Editing a nanobody against a putative PIN-family toxin

The target, a putative PIN-family toxin component of a toxin-antitoxin system from unclassified Armatimonadota, possibly one domain of the protein: MNVVLDTNTIVSAIGWDGPPRRVLLALRVGRHALITSPDLLGELTAVLRYPRLHPIAGHPLLAEVLAWIHRPEHLVYPLEHVDVIRADPADNMVLEAAIAGKADAIVSGDQHLLALKQFRGIPVMAAAAFASAHL

The starting binder, a nanobody (VHH): QVQLQESGGGLVQAGGSLRLSCAASGSLLEFISVGWYRQAPGKQRELVAHSVMTVGTDYADSVKGRFTISRDNAKNTVYLQMNSLKPEDTAVYYCNAFELRSASSPIDYWGQGTQVTVSS

Predicted structure:
Amino acid sequence: MNVVLDTNTIVSAIGWDGPPRRVLLALRVGRHALITSPDLLGELTAVLRYPRLHPIAGHPLLAEVLAWIHRPEHLVYPLEHVDVIRADPADNMVLEAAIAGKADAIVSGDQHLLALKQFRGIPVMAAAAFASAHL
Amino acid sequence: QVQLQESGGGLVQAGGSLRLSCAASGSLLEFISVGWYRQAPGKQRELVAHSVMTVGTDYADSVKGRFTISRDNAKNTVYLQMNSLKPEDTAVYYCNAFELRSASSPIDYWGQGTQVTVSS
């Protein structure tokens, strides 16, 4: 499957031994394909610079995940801009990447994205639900 | 809306100990960090301790070795064990939970605070 991960799913995959980590590692070993974009990579960089996340800099998975996520085979370049989620414009970047990459699923813990249930036929689900259905 | 409720504050002699508790209305696993801040009279609120997912903890230099943050995820409760208390530890202690949905959407949740008074 072609899968978009939101930024907090990636951060949670590094920070917790739980469903987000199971999903990320399944993509890393090639069970599914990651879709990302320059905007989503920029968002991840900005989140990781928050002082509250400083302890994450020493986590052994961080460097490996960053190197893998930045590989060019994951990149799509969205041409369509959407304004579906007004409360958090960063959520629209997730939808834009999903369109550009012809995603089969969006994995997110964000309540605004999850409330859509689907976007243009693309299901939106939490990491636990993705893991249960596809791992 | 997340609600945080502190307890365990009070009056204690210098060198004594207290354990603060913070009960969350939701799962602690939803937050990037949980922790404790304090505010002494006439001072700004300052970090005491926070626990960042499973990756680590940070402590203010003034409390390192004396205070320990811990959590019970089954009870959705955060603790601050305060040992070797000093008069300068006198403050209102606030529980904090930090949620980061995006780089532009940080959310801090705060409790109402619990008073800790350390007498000489």

The site is mostly helical, with loops supplying the target's W16, Y50, H59 and D88. The binder's CDR1 and CDR2 meet the target around G15, W16 and the stretch from R52 to H59, while CDR3 reaches E43, V47, Y50, R52 and D88. Residues are numbered sequentially along each chain, with no antibody numbering scheme. Every structure and binding effect described here is a computational prediction, not a measurement.

Round 1 edits the starting design in CDR2: how does D58E look for binding? Promising: predicted binding improves. The binder's D58 only grazes the target's P55, whereas E58 rests against it and hydrogen-bonds to the target's H54. Glutamate carries the same charge one carbon farther out, which probably supplies the missing reach. This design becomes the running best.

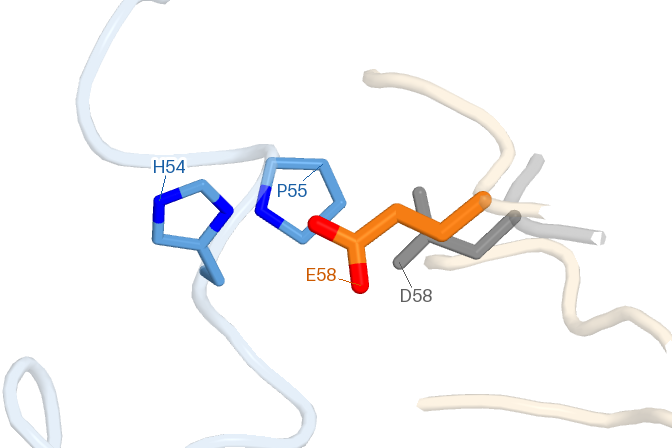
D58E beside the target's H54 and P55, with the old side chain gray, the new one orange and target residues blue. These views use one predicted model apiece and draw its polar contacts as dashes; a bond that most other predictions lack is treated as absent in the text.

Does T54D/S105D do anything to binding at all? Yes, it is predicted to strengthen it. In CDR2, D54 keeps threonine's backbone hydrogen bond to the target's G15 and its packing on W16, but gives up a further bond to G15. In CDR3, D105 puts a negative charge near the target's D88, which S105 hardly touched, and the binder's S104 gains a hydrogen bond to D88. Like charges usually repel, and this round cannot divide the credit. Both edits are carried forward.

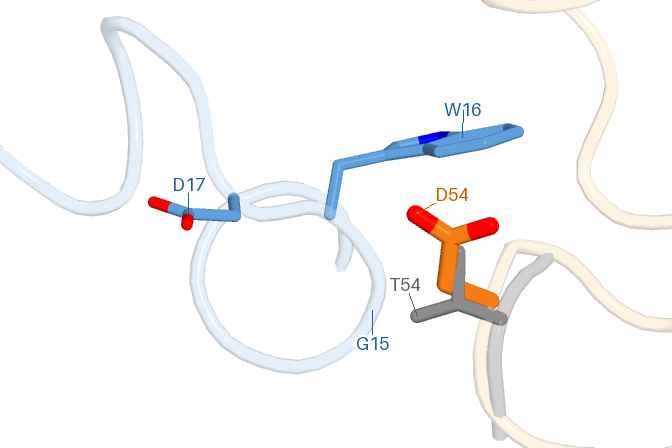
T54D with the target's G15, W16 and D17.

If you tried S102L in CDR3, what outcome would you anticipate? A large decline in predicted binding. Leucine trades serine's hydrogen bond to the target's D88 for packing on D6, T7 and E43, and the binder's R101 loses its backbone bond to the target's N8. A bulky, oily side chain probably sits badly among these acidic and polar groups. The running best stands.

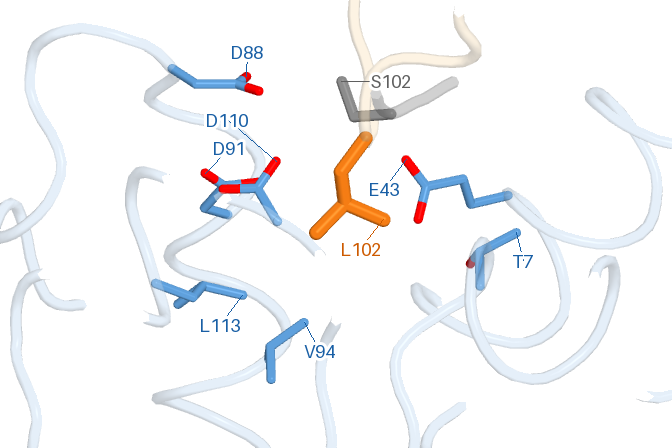
S102L among target residues including T7, E43 and D88.

How does V52I, in CDR2, look for binding? Unremarkable, with predicted binding about the same. Isoleucine keeps valine's contact with the target's P55 and also reaches R52, which gains a hydrogen bond from the binder's S33. However, the binder's E58 loses its bond to the target's H54, so gains and losses may cancel. The edit is not kept.

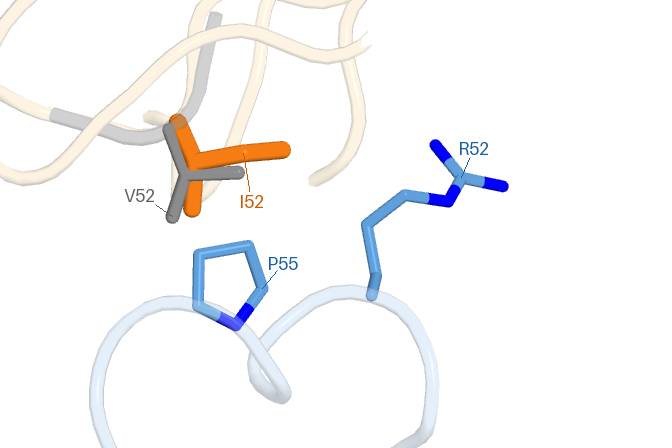
V52I with the target's R52 and P55.

Does V55I/D105E change binding at all? Not really, the prediction is neutral. In CDR2, I55 covers the target's P55, I56 and H59 as valine does, and adds G15. In CDR3, E105 still holds a like charge near the target's D88. Both edits preserve the side chain's chemistry, which may be why little changes. Neither is adopted.

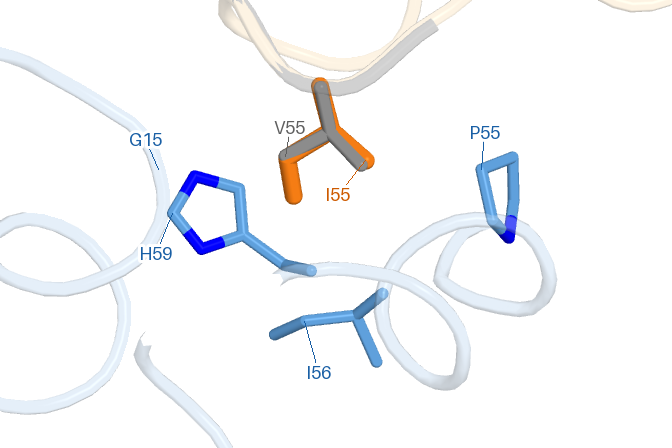
V55I with the target's G15, P55, I56 and H59.

What would you anticipate from V55F/R101N? A steep fall in predicted binding. F55 lies against the same target residues as valine: P55, I56 and H59. In CDR3, N101 loses the backbone hydrogen bond that R101 makes to the target's N8, and merely brushes N8, D110 and H112. The lost bond, the lost positive charge or the ring's bulk could each be responsible. Both edits are dropped.

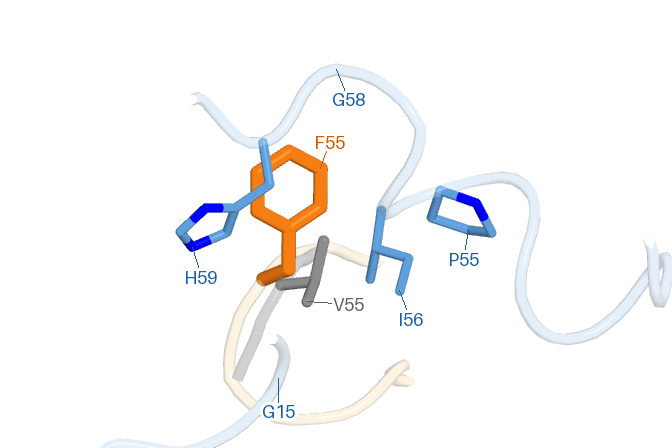
V55F near the target's G15, P55, I56 and H59.

How does E58D look for binding? Poor; predicted binding deteriorates. Back at its starting length, this CDR2 side chain loses the hydrogen bond to the target's H54 and only skims H54 and P55. The charge is unchanged, so this supports reach as the explanation for round 1. E58 stays.

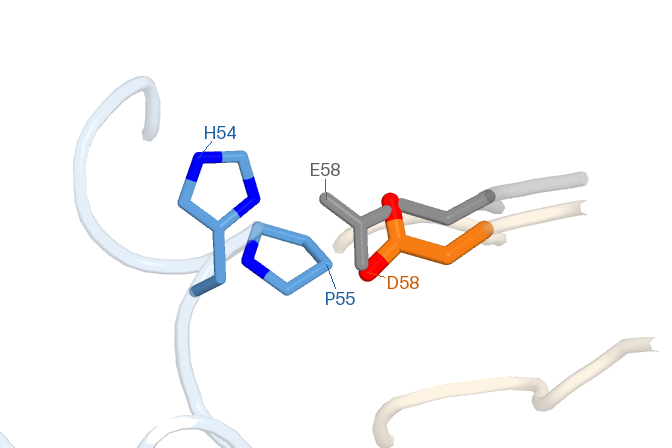
E58D with the target's H54 and P55.

Does M53H/S102N do anything to binding? Yes, it weakens it sharply in the prediction. In CDR2, methionine packs on the target's V11, G15 and W16, while the shorter, more polar histidine misses V11. In CDR3, N102 keeps the bond to the target's D88 and adds contact with A90, but the binder's R101 and S104 lose their bonds to the target's N8 and D88. Either edit could do the damage, and neither is kept.

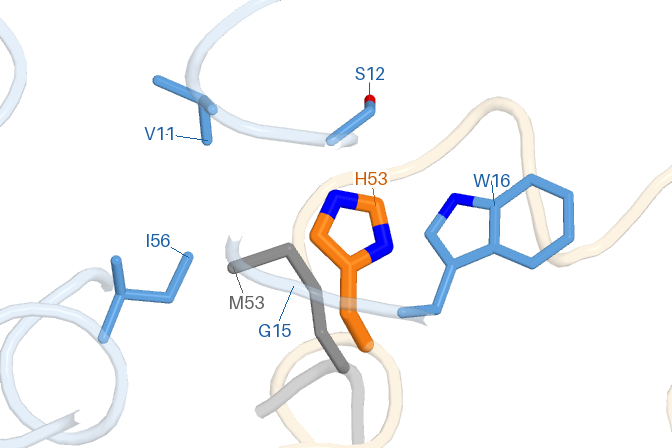
M53H with target residues including V11, G15 and W16.

If you tried I32H/E58Y, what would you expect? A large predicted decline. Beforehand, I32 in CDR1 packs on the target's L53, and E58 in CDR2 engages H54 and P55. Afterwards, the binder cannot be placed reliably, so there are no new contacts to read. Losing a hydrophobic contact or a hydrogen bond could plausibly hurt, but the cause is unresolved. The running best is unchanged.

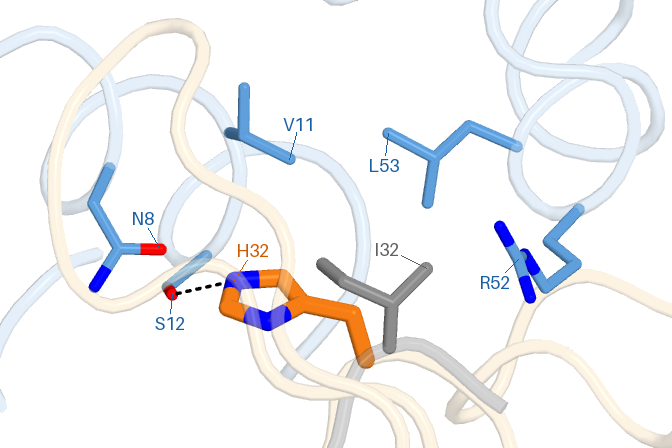
I32H near target residues including R52 and L53.

How does D54T look for binding? Unfavorable; the computed binding gets worse. Threonine regains its extra hydrogen bond to the backbone of the target's G15 and keeps the other G15 and W16 contacts, so the contacts do not explain the loss. Because the binder's D105 remains, this round shows that D54 contributes in its own right, while the value of S105D is unsettled. D54 stays.

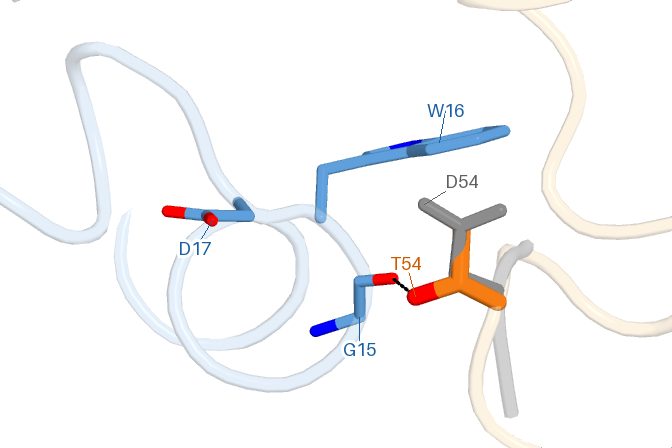
D54T with the target's G15, W16 and D17.

Does L29T, in CDR1, affect binding at all? Yes, it is predicted to strengthen it. Leucine and threonine both pack on the target's W16 and bond to it through their backbone. The differences lie elsewhere: the binder's I32 gains contact with the target's R52, F98 regains Y50, and A103 regains a backbone bond to E43. Meanwhile, the binder's H50 eases off the target's R52, and S102 loses its bond to D88. The smaller side chain may let the loops settle differently. This is the new running best.

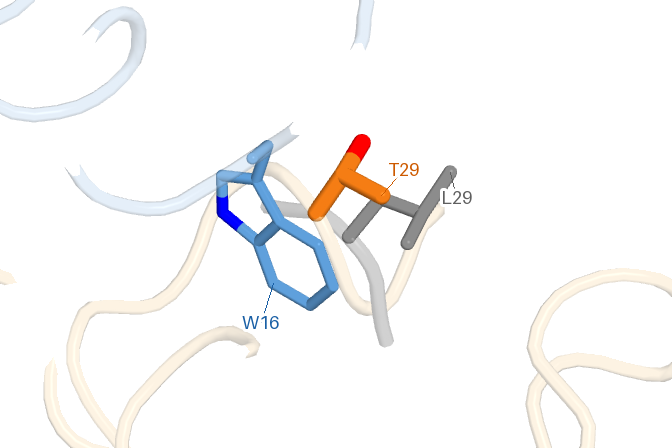
L29T beside the target's W16.

What outcome would you anticipate for H50F, in CDR2? A major drop in predicted binding. Histidine now makes only glancing contact with the target's R52. Phenylalanine packs against it, but the binder's I32 loses its own contact there. The larger, nonpolar ring may disturb the arrangement around this arginine. H50 is retained.

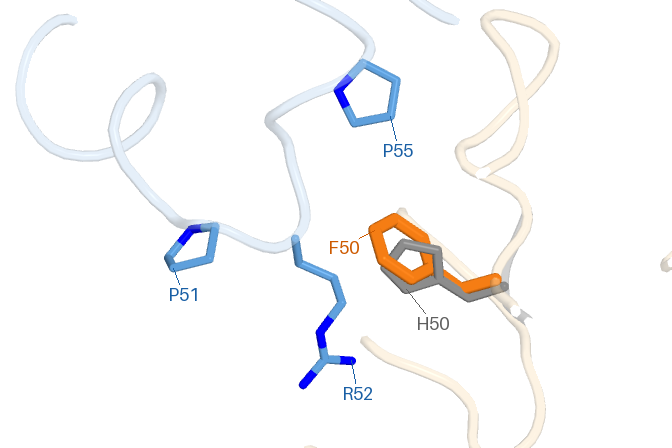
H50F with the target's P51, R52 and P55.

How does N96P/S102P, both in CDR3, look for binding? Very poor; predicted binding deteriorates greatly. N96 hydrogen-bonds to the target's R52, and S102 lightly touches E43, V47, D88 and A90. With the prolines, no trustworthy binding arrangement emerges. Proline cannot replace asparagine's side-chain bond and restricts the backbone, so either edit might distort the loop. Both are discarded.

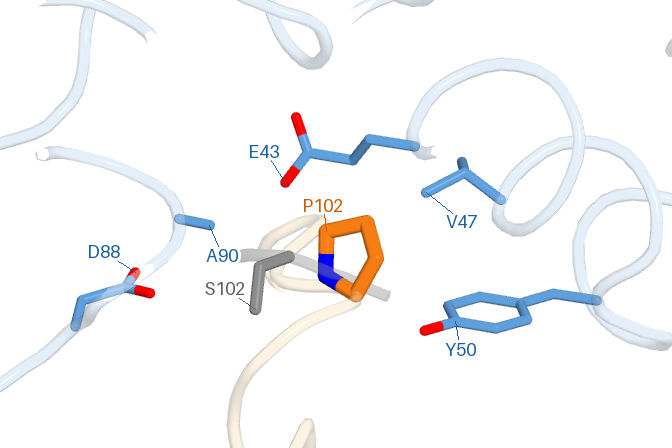
S102P near the target's E43, V47, Y50, D88 and A90.

Does L28V/F31L, in CDR1, do anything to binding? Yes, the prediction is much weaker. Both original residues only brush the target's W16; L31 still does, while V28 has no lasting contact. More tellingly, the binder's T29 loses its hold on W16, and I32 loses the target's R52, although other binder residues pick up R52 and D88. The original pair may support the loop's shape, so it is left as it was.

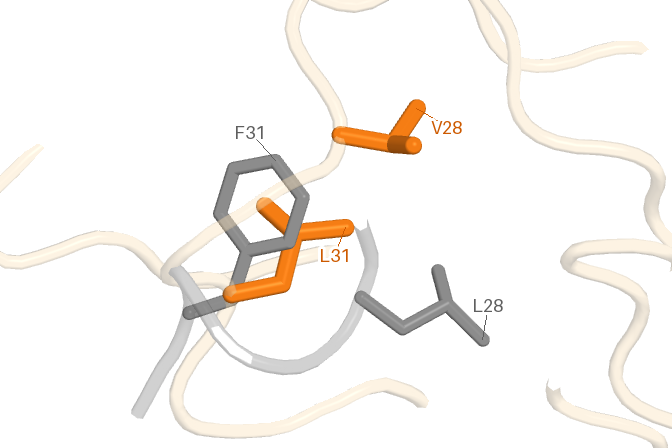
F31L and L28V, with no target residue close enough to be drawn.

If you tried V55S in CDR2, what would you anticipate? A decline in predicted binding. In the running best, valine packs on the target's P55 and H59. Serine leaves both and meets I56 instead. A small polar side chain probably covers this patch less well, and V55 stays.

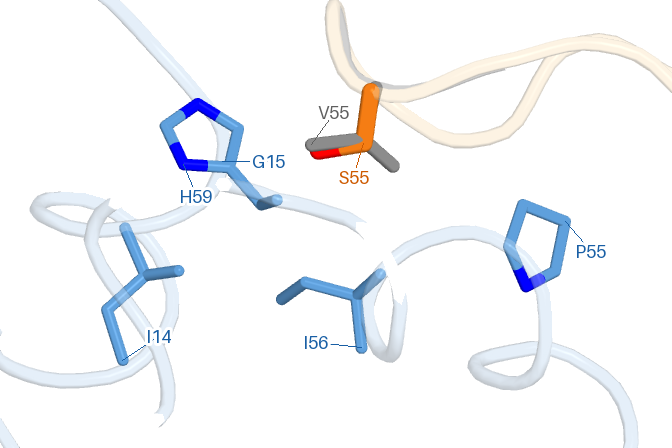
V55S with target residues including P55, I56 and H59.

How does D108E, in CDR3, look for binding? Poor; predicted binding falls a long way. Both acids form a salt bridge with the target's R52. With glutamate, though, the binder's S33 and H50 engage R52 while I32 loses it, and the binder's A103 loses its backbone bond to the target's E43. The extra length may shift the arginine and the loops around it. D108 is kept.

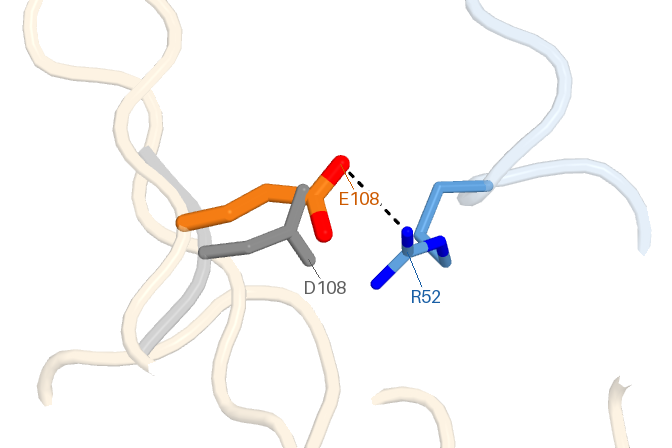
D108E with the target's R52.

The best design overall comes from round 11 and carries L29T/T54D/D58E/S105D. It is predicted to bind far better than the start, with a confidently modelled interface: QVQLQESGGGLVQAGGSLRLSCAASGSLTEFISVGWYRQAPGKQRELVAHSVMDVGTEYADSVKGRFTISRDNAKNTVYLQMNSLKPEDTAVYYCNAFELRSASDPIDYWGQGTQVTVSS

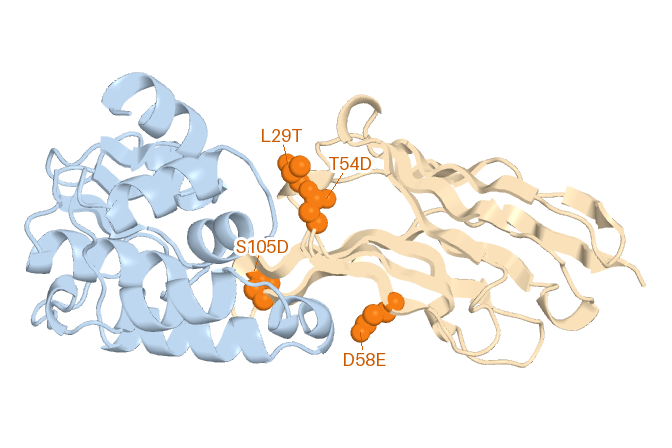
The whole final complex, with the target pale blue, the binder pale orange and side chains that differ from the start as orange spheres.

What does this target want? Around its G15 and W16, the predictions favor threonine over leucine at binder position 29 and aspartate over threonine at 54, with M53 reaching the target's V11. Along its H54, P55 and H59, they favor a glutamate at 58, long enough to hydrogen-bond, and compact hydrophobic side chains at 52 and 55.

The target's R52 is held by the binder's I32, N96, F98 and D108, and the shorter acid is favored for that salt bridge. The binder's F98, L100 and P106 supply hydrophobic cover for the target's Y50, while the backbone of L100, R101 and A103 bonds to the target's N8, E43 and Y50.

The predictions argue against leucine at binder position 102, phenylalanine at 50 and serine at 55. With less certainty, since the edits came in pairs, they also discourage prolines at 96 and 102 and trimming L28 and F31. Throughout, an added contact is no guarantee of better predicted binding, so check what the neighboring residues lose.